Q: The target is a hemagglutinin repeat-containing protein from Photorhabdus sp. CRI-LC: MFDKSNTITLNAGHEIDVSQIKLAAQKNLTLIAGKGITARQTRLKGENIELLAREGDIRLPMGVEDSSHISASNNVQMFASNKLDLQGVLFDKANNITLNAGHEINADRVK

The starting nanobody, numbered sequentially like the target, is: QVQLQESGGGLVQAGGSLRLSCAAAGRTSSIYFVGWFRQAPGKEREFVGTMSKLTGATYYADSVKGRFIISRDNAKNTVYLQMNSLKPEDTAVYYCAANTGPGFSDKSYDYWGQGTQVTVSS

Here is the predicted structure of the unmutated complex.
């Protein structure tokens, strides 16, 4: 089995805070943070895309000119212990999108 | 309805290894994460590690990182906890748990096994 082939995993003990980057995996793309995840104007591509914030929020804020784009050929899964805050996020080609937060989901201008 | 059954606990000397199993049955398609927790006498239950069913990605508590490895056999609906370099402070009842509901915290694990005792002698 090659389920980890062409997989990208970012695993941080505390925060993941990225801006204006593109991450493209042929298989799974996973961001796991012990605290929160903030991704600004970021392009994420993969078969399955997973964002996991263990003790914090997942925030995909809208930038001045652009927002984050998430292109998954299968599933998108976002789990945060506290809040999900998605501003202007574009989801492209997902079979299922699962958004799960312990306290609050705020999804504004999400397509 | 998810049923979880741990096995593999026992007595082991410090420095040794032990592998726990967590067999899942029932509506296993509803599981998002399978996690391991432990509770020592007189202490609160603590998180050990978890695995995403979707991607297989793992996350560990700092106290076990580098020593414990979560793996799975999807054909058997079974998740394993390989515990290496065991220390007396790893002595506890170990529980597997499934997160199938809303939220993503230790409180979001809504199905639990019965627990299996691990004792690490010095």
């Amino acid at each position: 089995m090659f389920d980890k082939s062409n997989t990208i995993t970012l695993n941080a003990g505390h925060e993941i805070d990225v801006s204006q980057i593109k991450l493209a995996a042929q298989k799974n793309l996973t961001l796991i943070a012990g605290k929160g995840i903030t991704a600004r104007q970021t392009r994420l591509k993969g078969e399955n895309i997973e964002l996991l914030a263990r003790e914090g929020d997942i925030r995909l804020p809208m930038g001045v000119e652009d927002s984050s784009h998430i292109s998954a050929s299968n599933n998108v899964q976002m789990f945060a212990s506290n809040k999900l805050d998605l501003q202007g996020v574009l989801f492209d080609k997902a079979n299922n999108i699962t958004l799960n937060a312990g306290h609050e989901i705020n999804a504004d201008r999400v397509k | 309805q998810v049923q979880l059954q741990e096995s593999g606990g026992g007595l082991v000397q410090a420095g040794g290894s032990l592998r726990l199993s967590c067999a899942a049955a029932g509506r296993t398609s509803s599981i998002y994460f399978v996690g391991w927790f432990r509770q020592a006498p007189g202490k609160e239950r603590e998180f050990v590690g978890t695995m995403s069913k979707l991607t297989g990605a793992t996350y560990y508590a700092d106290s076990v990182k580098g020593r414990f490895i979560i793996s799975r056999d999807n054909a058997k609906n079974t998740v394993y906890l390989q515990m290496n370099s065991l220390k007396p402070e790893d002595t506890a009842v170990y529980y597997c748990a499934a997160n199938t509901g809303p939220g993503f915290s230790d409180k979001s694990y809504d199905y639990w096994g019965q627990g299996t005792q691990v004792t690490v002698s010095s």

A: All structures and outcomes here come from a structural model, so they are plausible predictions that no measurement has confirmed.

Q: What does Y32R/L54D/G103F do to the nanobody?

A: Binder Y32 lies against target F79 and T98, binder L54 rests on target N48, N75 and Q77, and the backbone of binder G103 hydrogen-bonds to target N100. Predicted binding is far weaker, with no reliable placement on the target. Charging two packing residues could be responsible, as could enlarging the glycine. The start remains the incumbent, the best design so far.

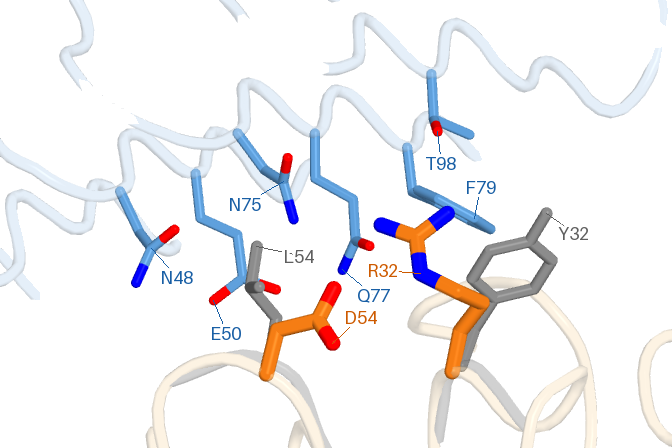
Y32R and L54D overlaid on the earlier pose near target N48, Q77 and F79, with old side chains gray, new ones orange and target residues blue. Dashes in these pictures mark polar contacts in a single prediction; the text follows the consensus of the predictions, so the two can differ.

Q: How about Y59W/F104L?

A: Binder Y59, in CDR2, contacts target I32, G34 and R54. Binder F104, in CDR3, covers target L52, A53, R54, F79 and A80. This variant ranks higher and becomes the incumbent. The tryptophan meets target L52 and R54, while the leucine keeps target L52 and F79. They may share this largely hydrophobic patch more comfortably, though neither can be credited alone.

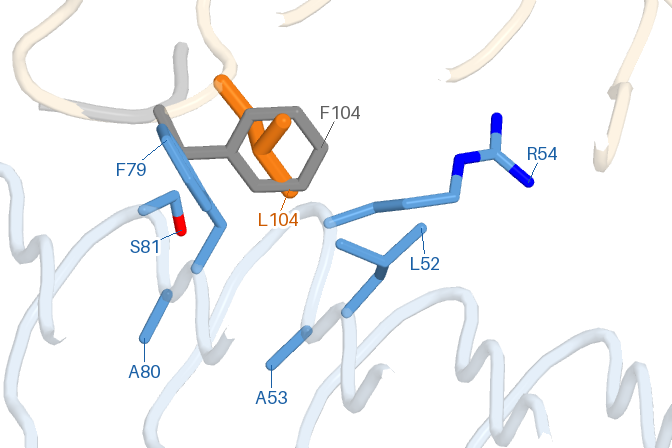
F104L beside target L52, R54 and F79.

Q: What happens with W59Y/K107E?

A: Binder W59 sits on target L52 and R54, while binder K107 has no lasting contact. The modelled interaction gets weaker, so neither mutation is kept. The tyrosine touches target I32 and R54, and binder F47 and L104 also pick up that arginine. Losing the tryptophan's contact with target L52 may outweigh these gains, but the charge reversal could matter too.

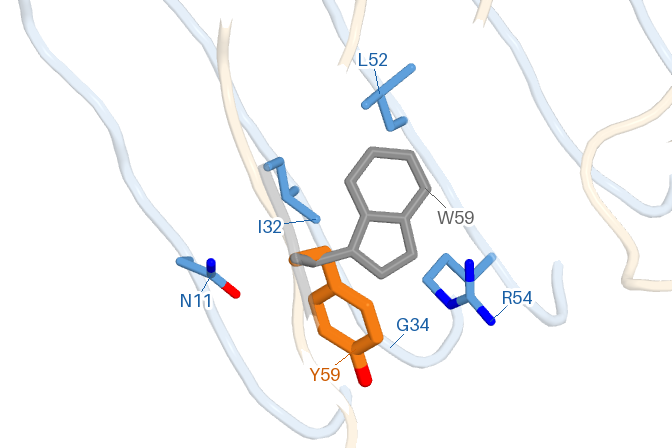
W59Y near target I32, L52 and R54.

Q: And A57T?

A: Binder A57, in CDR2, only grazes target T30, I32 and E50. Predicted binding is stronger, and A57T joins the incumbent. The threonine fits against target T30 and hydrogen-bonds to it and to target E50. Its hydroxyl probably satisfies polar partners that alanine's methyl group cannot.

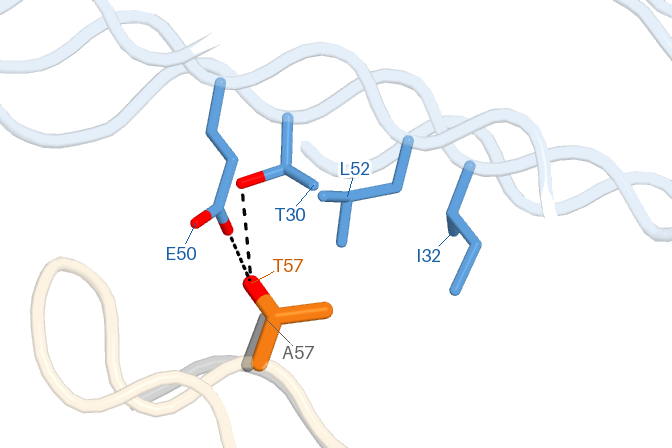
A57T with target T30, I32 and E50.

Q: What is the effect of S29D?

A: Binder S29, in CDR1, has no persistent contact with the target. The variant ranks about the same, and the incumbent keeps serine. Aspartate finds no steady partner either, which likely explains the indifference.

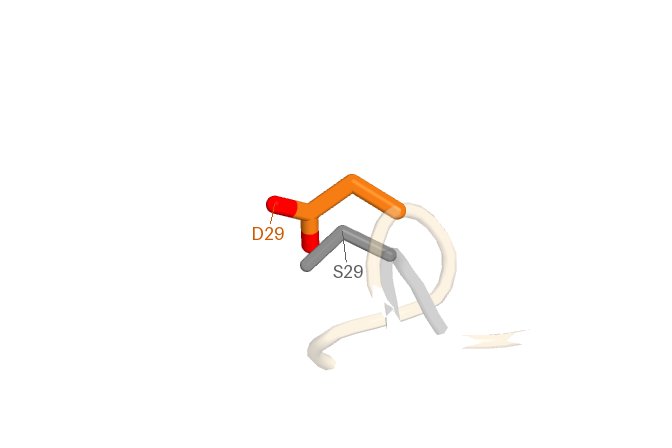
S29D, with no target residue near enough to draw.

Q: How does L54G/P102F/G103L fare?

A: Binder L54 rests on target N48, N75 and Q77. In CDR3, P102 brushes target N100 and A101, and binder G103 bonds to that asparagine through its backbone. The modelled interaction gets much weaker, and no convincing pose emerges. Stripping away the leucine's packing or crowding the CDR3 loop could each do this, so the cause stays open.

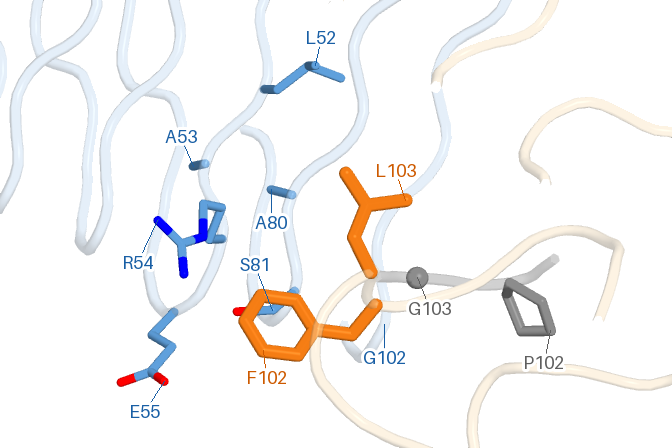
G103L and P102F superimposed on the earlier pose near target R54, A80 and S81.

Q: What about Y32L/L54D/L104M?

A: Binder Y32 contacts target F79 and T98, binder L54 target N48, N75 and Q77, and binder L104 target L52 and F79. The variant ranks far lower than the incumbent and has no dependable pose. L54D recurs from the first variant, which makes it a suspect, but both variants also replace binder Y32.

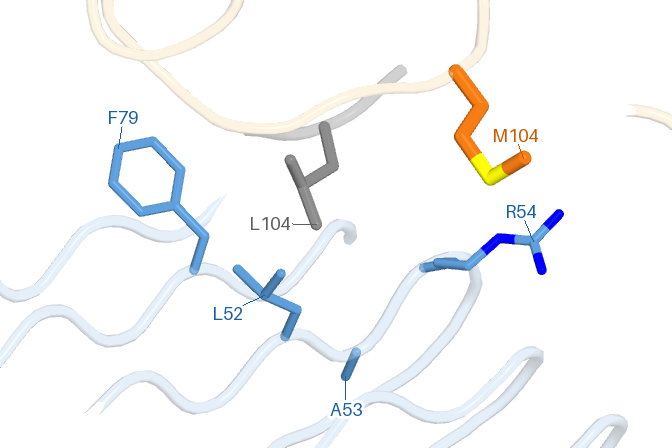
L104M placed on the earlier pose beside target L52 and F79.

Q: What does L104W do by itself?

A: The binder's leucine nestles against target L52 and F79. With tryptophan, predicted binding is weaker, so leucine stays. The new ring keeps those partners and adds target R54, but binder G103 loses its backbone hydrogen bond to target N100. Accommodating so large a ring may shift the neighboring backbone, costing more than the added contact returns.

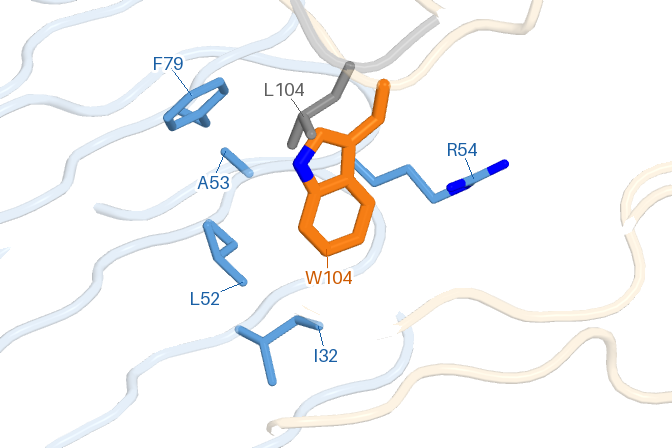
L104W among target L52, R54 and F79.

Q: How does Y32H/K53R/N99L compare?

A: Binder Y32 leans on target F79 and T98, whereas binder K53 and N99 make no regular contact. The modelled interaction gets stronger, and all three mutations enter the incumbent. The histidine retains target F79, the leucine just reaches that ring, and the arginine has no steady partner. Elsewhere, binder S52 gains a hydrogen bond to target Q77, and the backbone of binder G101 regains one to target N100. The loops may be better seated, though no single mutation can claim the effect.

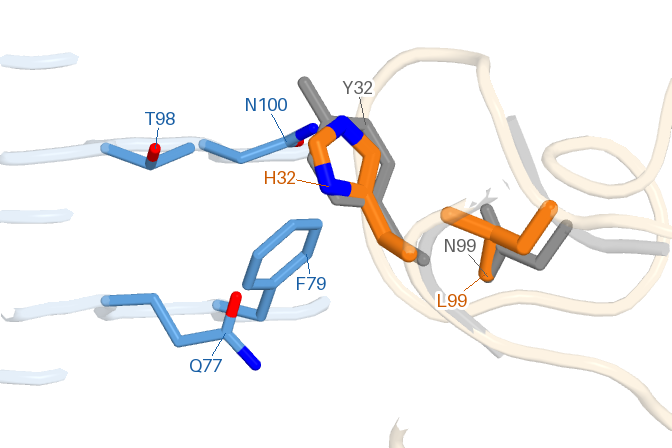
Y32H and N99L near target F79, T98 and N100.

Q: What comes of L99E/P102S?

A: Both CDR3 residues make only glancing contact, L99 with target F79 and P102 with target N100, A101 and G102. Predicted binding is much weaker, and the placement becomes uncertain. A carboxylate may be unwelcome beside the aromatic ring, or the loop may need proline's rigidity.

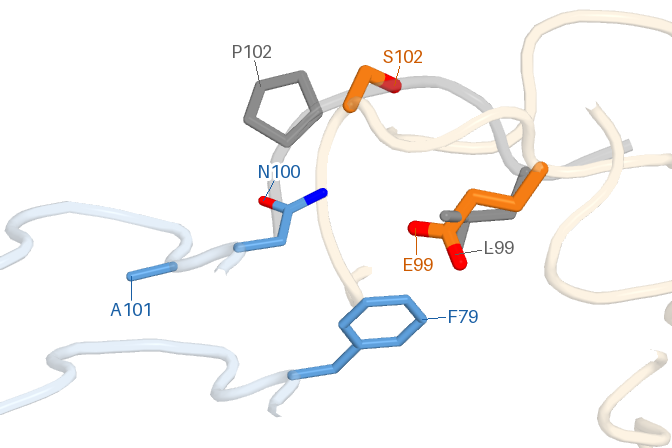
P102S and L99E beside target F79, N100 and A101.

Q: And G103R alone?

A: Binder G103 hydrogen-bonds through its backbone to target N100. This variant ranks far lower, without a trustworthy pose. Here the loss belongs to one position. Glycine probably allows a backbone shape or a close approach that a side chain obstructs.

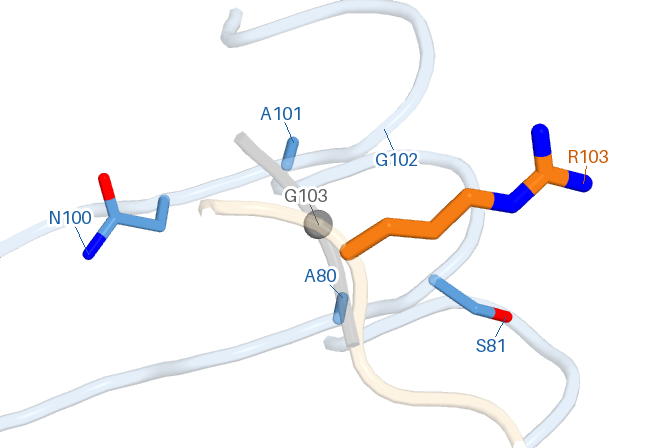
G103R near target A80, S81 and N100.

Q: Where does T55S/G101A/G103K land?

A: Binder T55 touches target N28 and E50, hydrogen-bonding to the latter, and the backbones of binder G101 and G103 bond to target N100. The modelled interaction gets far weaker, leaving no credible arrangement. Given G103R, the lysine might be enough to explain this, so little can be concluded about T55S or G101A.

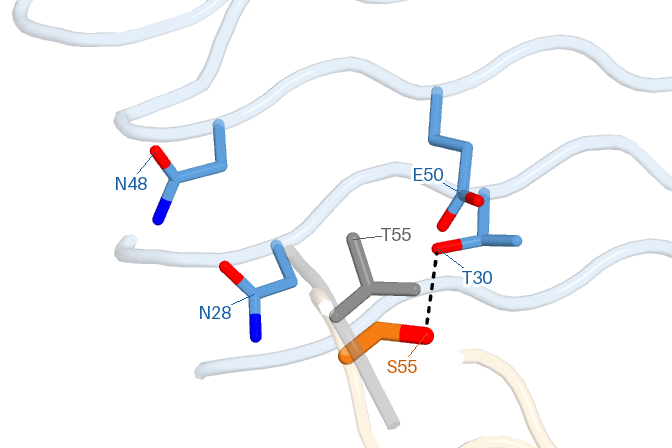
T55S with target N28, T30 and E50.

Q: What does W59D/G103S/L104G change?

A: Binder W59 spans target I32, L52 and R54, binder G103 bonds to target N100, and binder L104 meets target L52 and F79. Predicted binding is far weaker, and the pose is unresolved. Removing so much hydrophobic surface around target L52 is a plausible cause, alongside replacing the glycine.

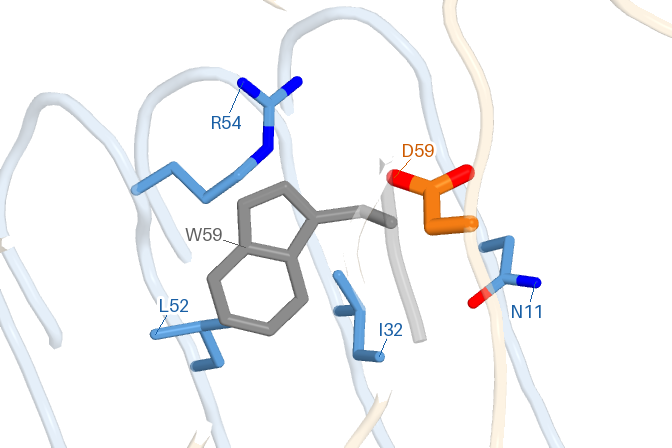
W59D facing target I32, L52 and R54.

Q: How about L54Y?

A: Binder L54 lies across the amide side chains of target N48, N75 and Q77. The tyrosine variant ranks much lower. Its ring retains only target Q77, and binder S52 loses its hydrogen bond to that residue. Although these neighbors are polar, the site seems to suit leucine's shape better than a long, rigid ring bearing a hydroxyl.

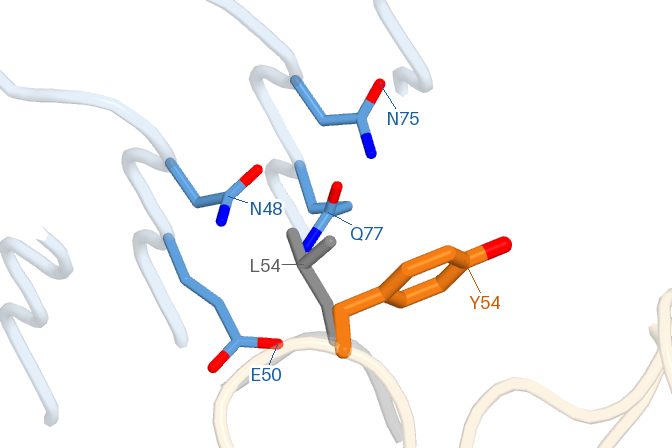
L54Y beside target N48, N75 and Q77.

Q: What happens with T55R?

A: Binder T55 sits against target N28 and E50, with a hydrogen bond to the glutamate. The modelled interaction gets much weaker. Arginine bonds to target N28 and contacts target N28, N48 and E50, but its neighbors suffer. Binder S52 and T57 lose their hydrogen bonds to target Q77 and T30, respectively, and binder L54 leaves target N48. The long side chain apparently disturbs the fit of CDR2, despite a charge that complements the glutamate.

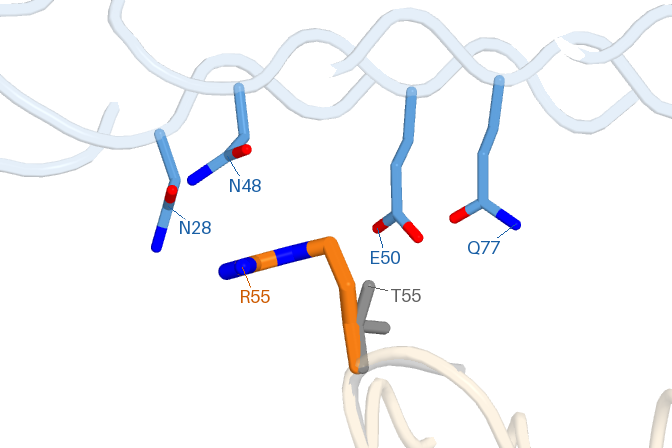
T55R near target N28, N48 and E50, with the old binder overlaid on the new pose.

Q: And T55D?

A: This replaces the same threonine on target N28 and E50. Predicted binding is again far weaker, this time with no reliable pose. Repulsion from target E50 is plausible, but since arginine also does poorly, the position likely depends on threonine's size and hydroxyl.

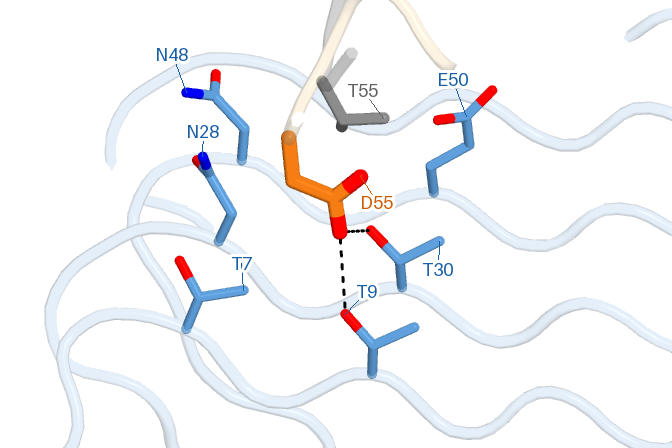
T55D with target N28, N48 and E50.

Q: What is predicted for L54W/L99F/L104P?

A: Binder L54 covers target N48, N75 and Q77, binder L99 skims target F79, and binder L104 presses on target L52 and F79. The variant ranks far lower and cannot be placed with confidence. Tryptophan may fit as poorly as tyrosine does, and proline may distort CDR3, but the three effects cannot be separated.

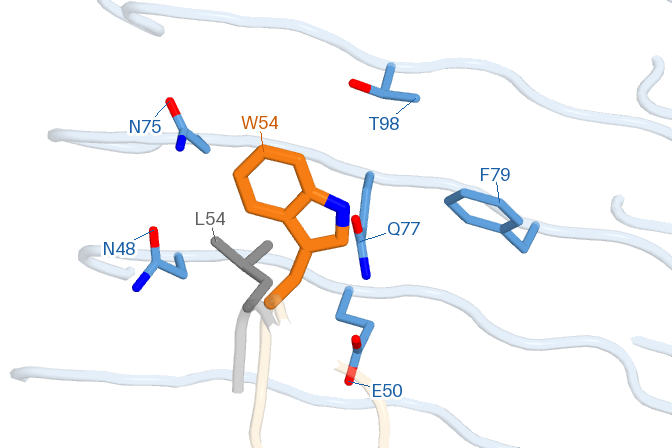
L54W overlaid on the earlier pose near target N48, N75 and Q77.

Q: How does L54V/P102D do?

A: Binder L54 has the same amide partners, and binder P102 lightly touches target N100, A101 and G102. The modelled interaction gets far weaker, with no clear docking position. Valine may be too short to stand in for leucine, or losing proline may loosen the loop.

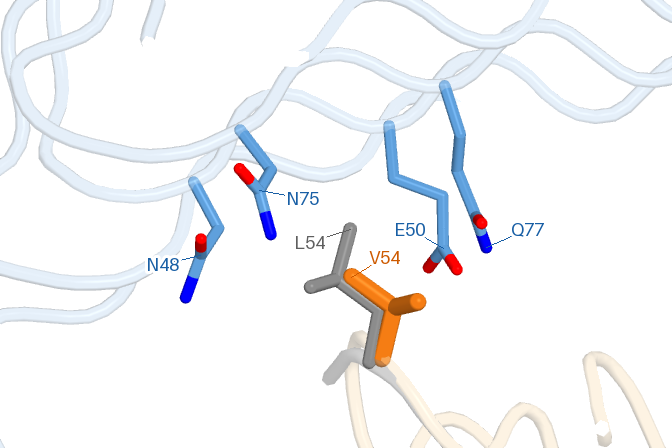
L54V superimposed on the earlier pose beside target N48, N75 and Q77.

Q: What about T57G/W59Y?

A: Binder T57 hydrogen-bonds to target T30 and E50, and binder W59 lies over target I32, L52 and R54. Predicted binding is much weaker, so the incumbent stands. Glycine makes no lasting contact, and tyrosine keeps target I32 and R54 but misses target L52. Binder F47 picks up target R54, while binder S52 loses its bond to target Q77. Both mutations probably contribute, since each removes contacts that accompanied an earlier gain.

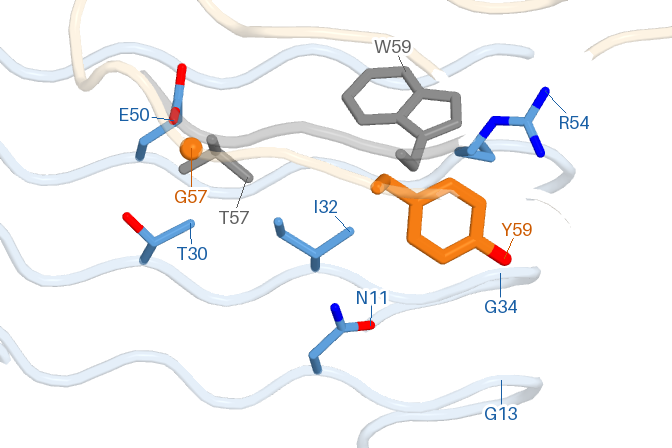
W59Y and T57G near target T30, I32, E50 and R54.

Q: Which design is best overall?

A: The one carrying Y32H/K53R/A57T/Y59W/N99L/F104L ranks far higher than the start and has a confidently predicted interface. Its sequence is: QVQLQESGGGLVQAGGSLRLSCAAAGRTSSIHFVGWFRQAPGKEREFVGTMSRLTGTTWYADSVKGRFIISRDNAKNTVYLQMNSLKPEDTAVYYCAALTGPGLSDKSYDYWGQGTQVTVSS

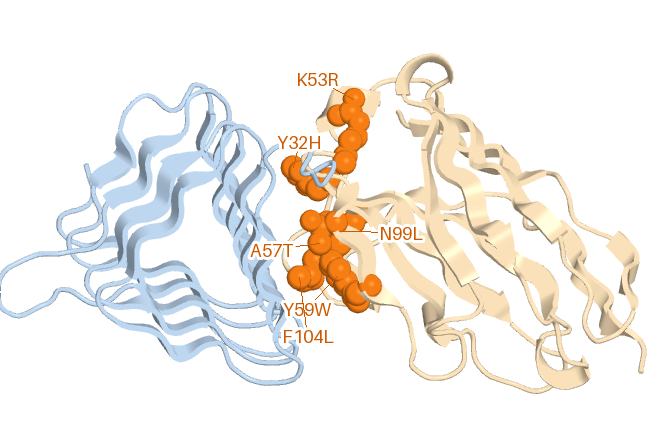
The whole final complex, with the target pale blue, the binder pale orange and side chains that differ from the start as orange spheres.

Q: What does this target want from a binder?

A: The predictions favor hydrophobic cover for target L52 and F79, which sit on its strands. Binder F33 and L104 contact both, binder H32 adds a ring against the phenylalanine, and binder W59 extends the cover to target I32 and R54. At binder position 104, leucine is preferred to tryptophan.

On the adjoining polar surface, they favor small hydroxyl side chains. Binder S52, T55 and T57 all hydrogen-bond to target E50, with further bonds from this group to target Q77 and T30. Binder position 54 does best as leucine, resting on target N48, N75 and Q77. In CDR3, G101 and G103 offer their backbones to target N100, with the clearer case for glycine at 103.

The predictions argue against arginine at binder position 103, either charge at 55 and tyrosine at 54. Replacing binder P102 also looks risky, though that evidence comes only from combined mutations. Above all, they discourage bulk that gains a contact at the expense of its neighbors' hydrogen bonds.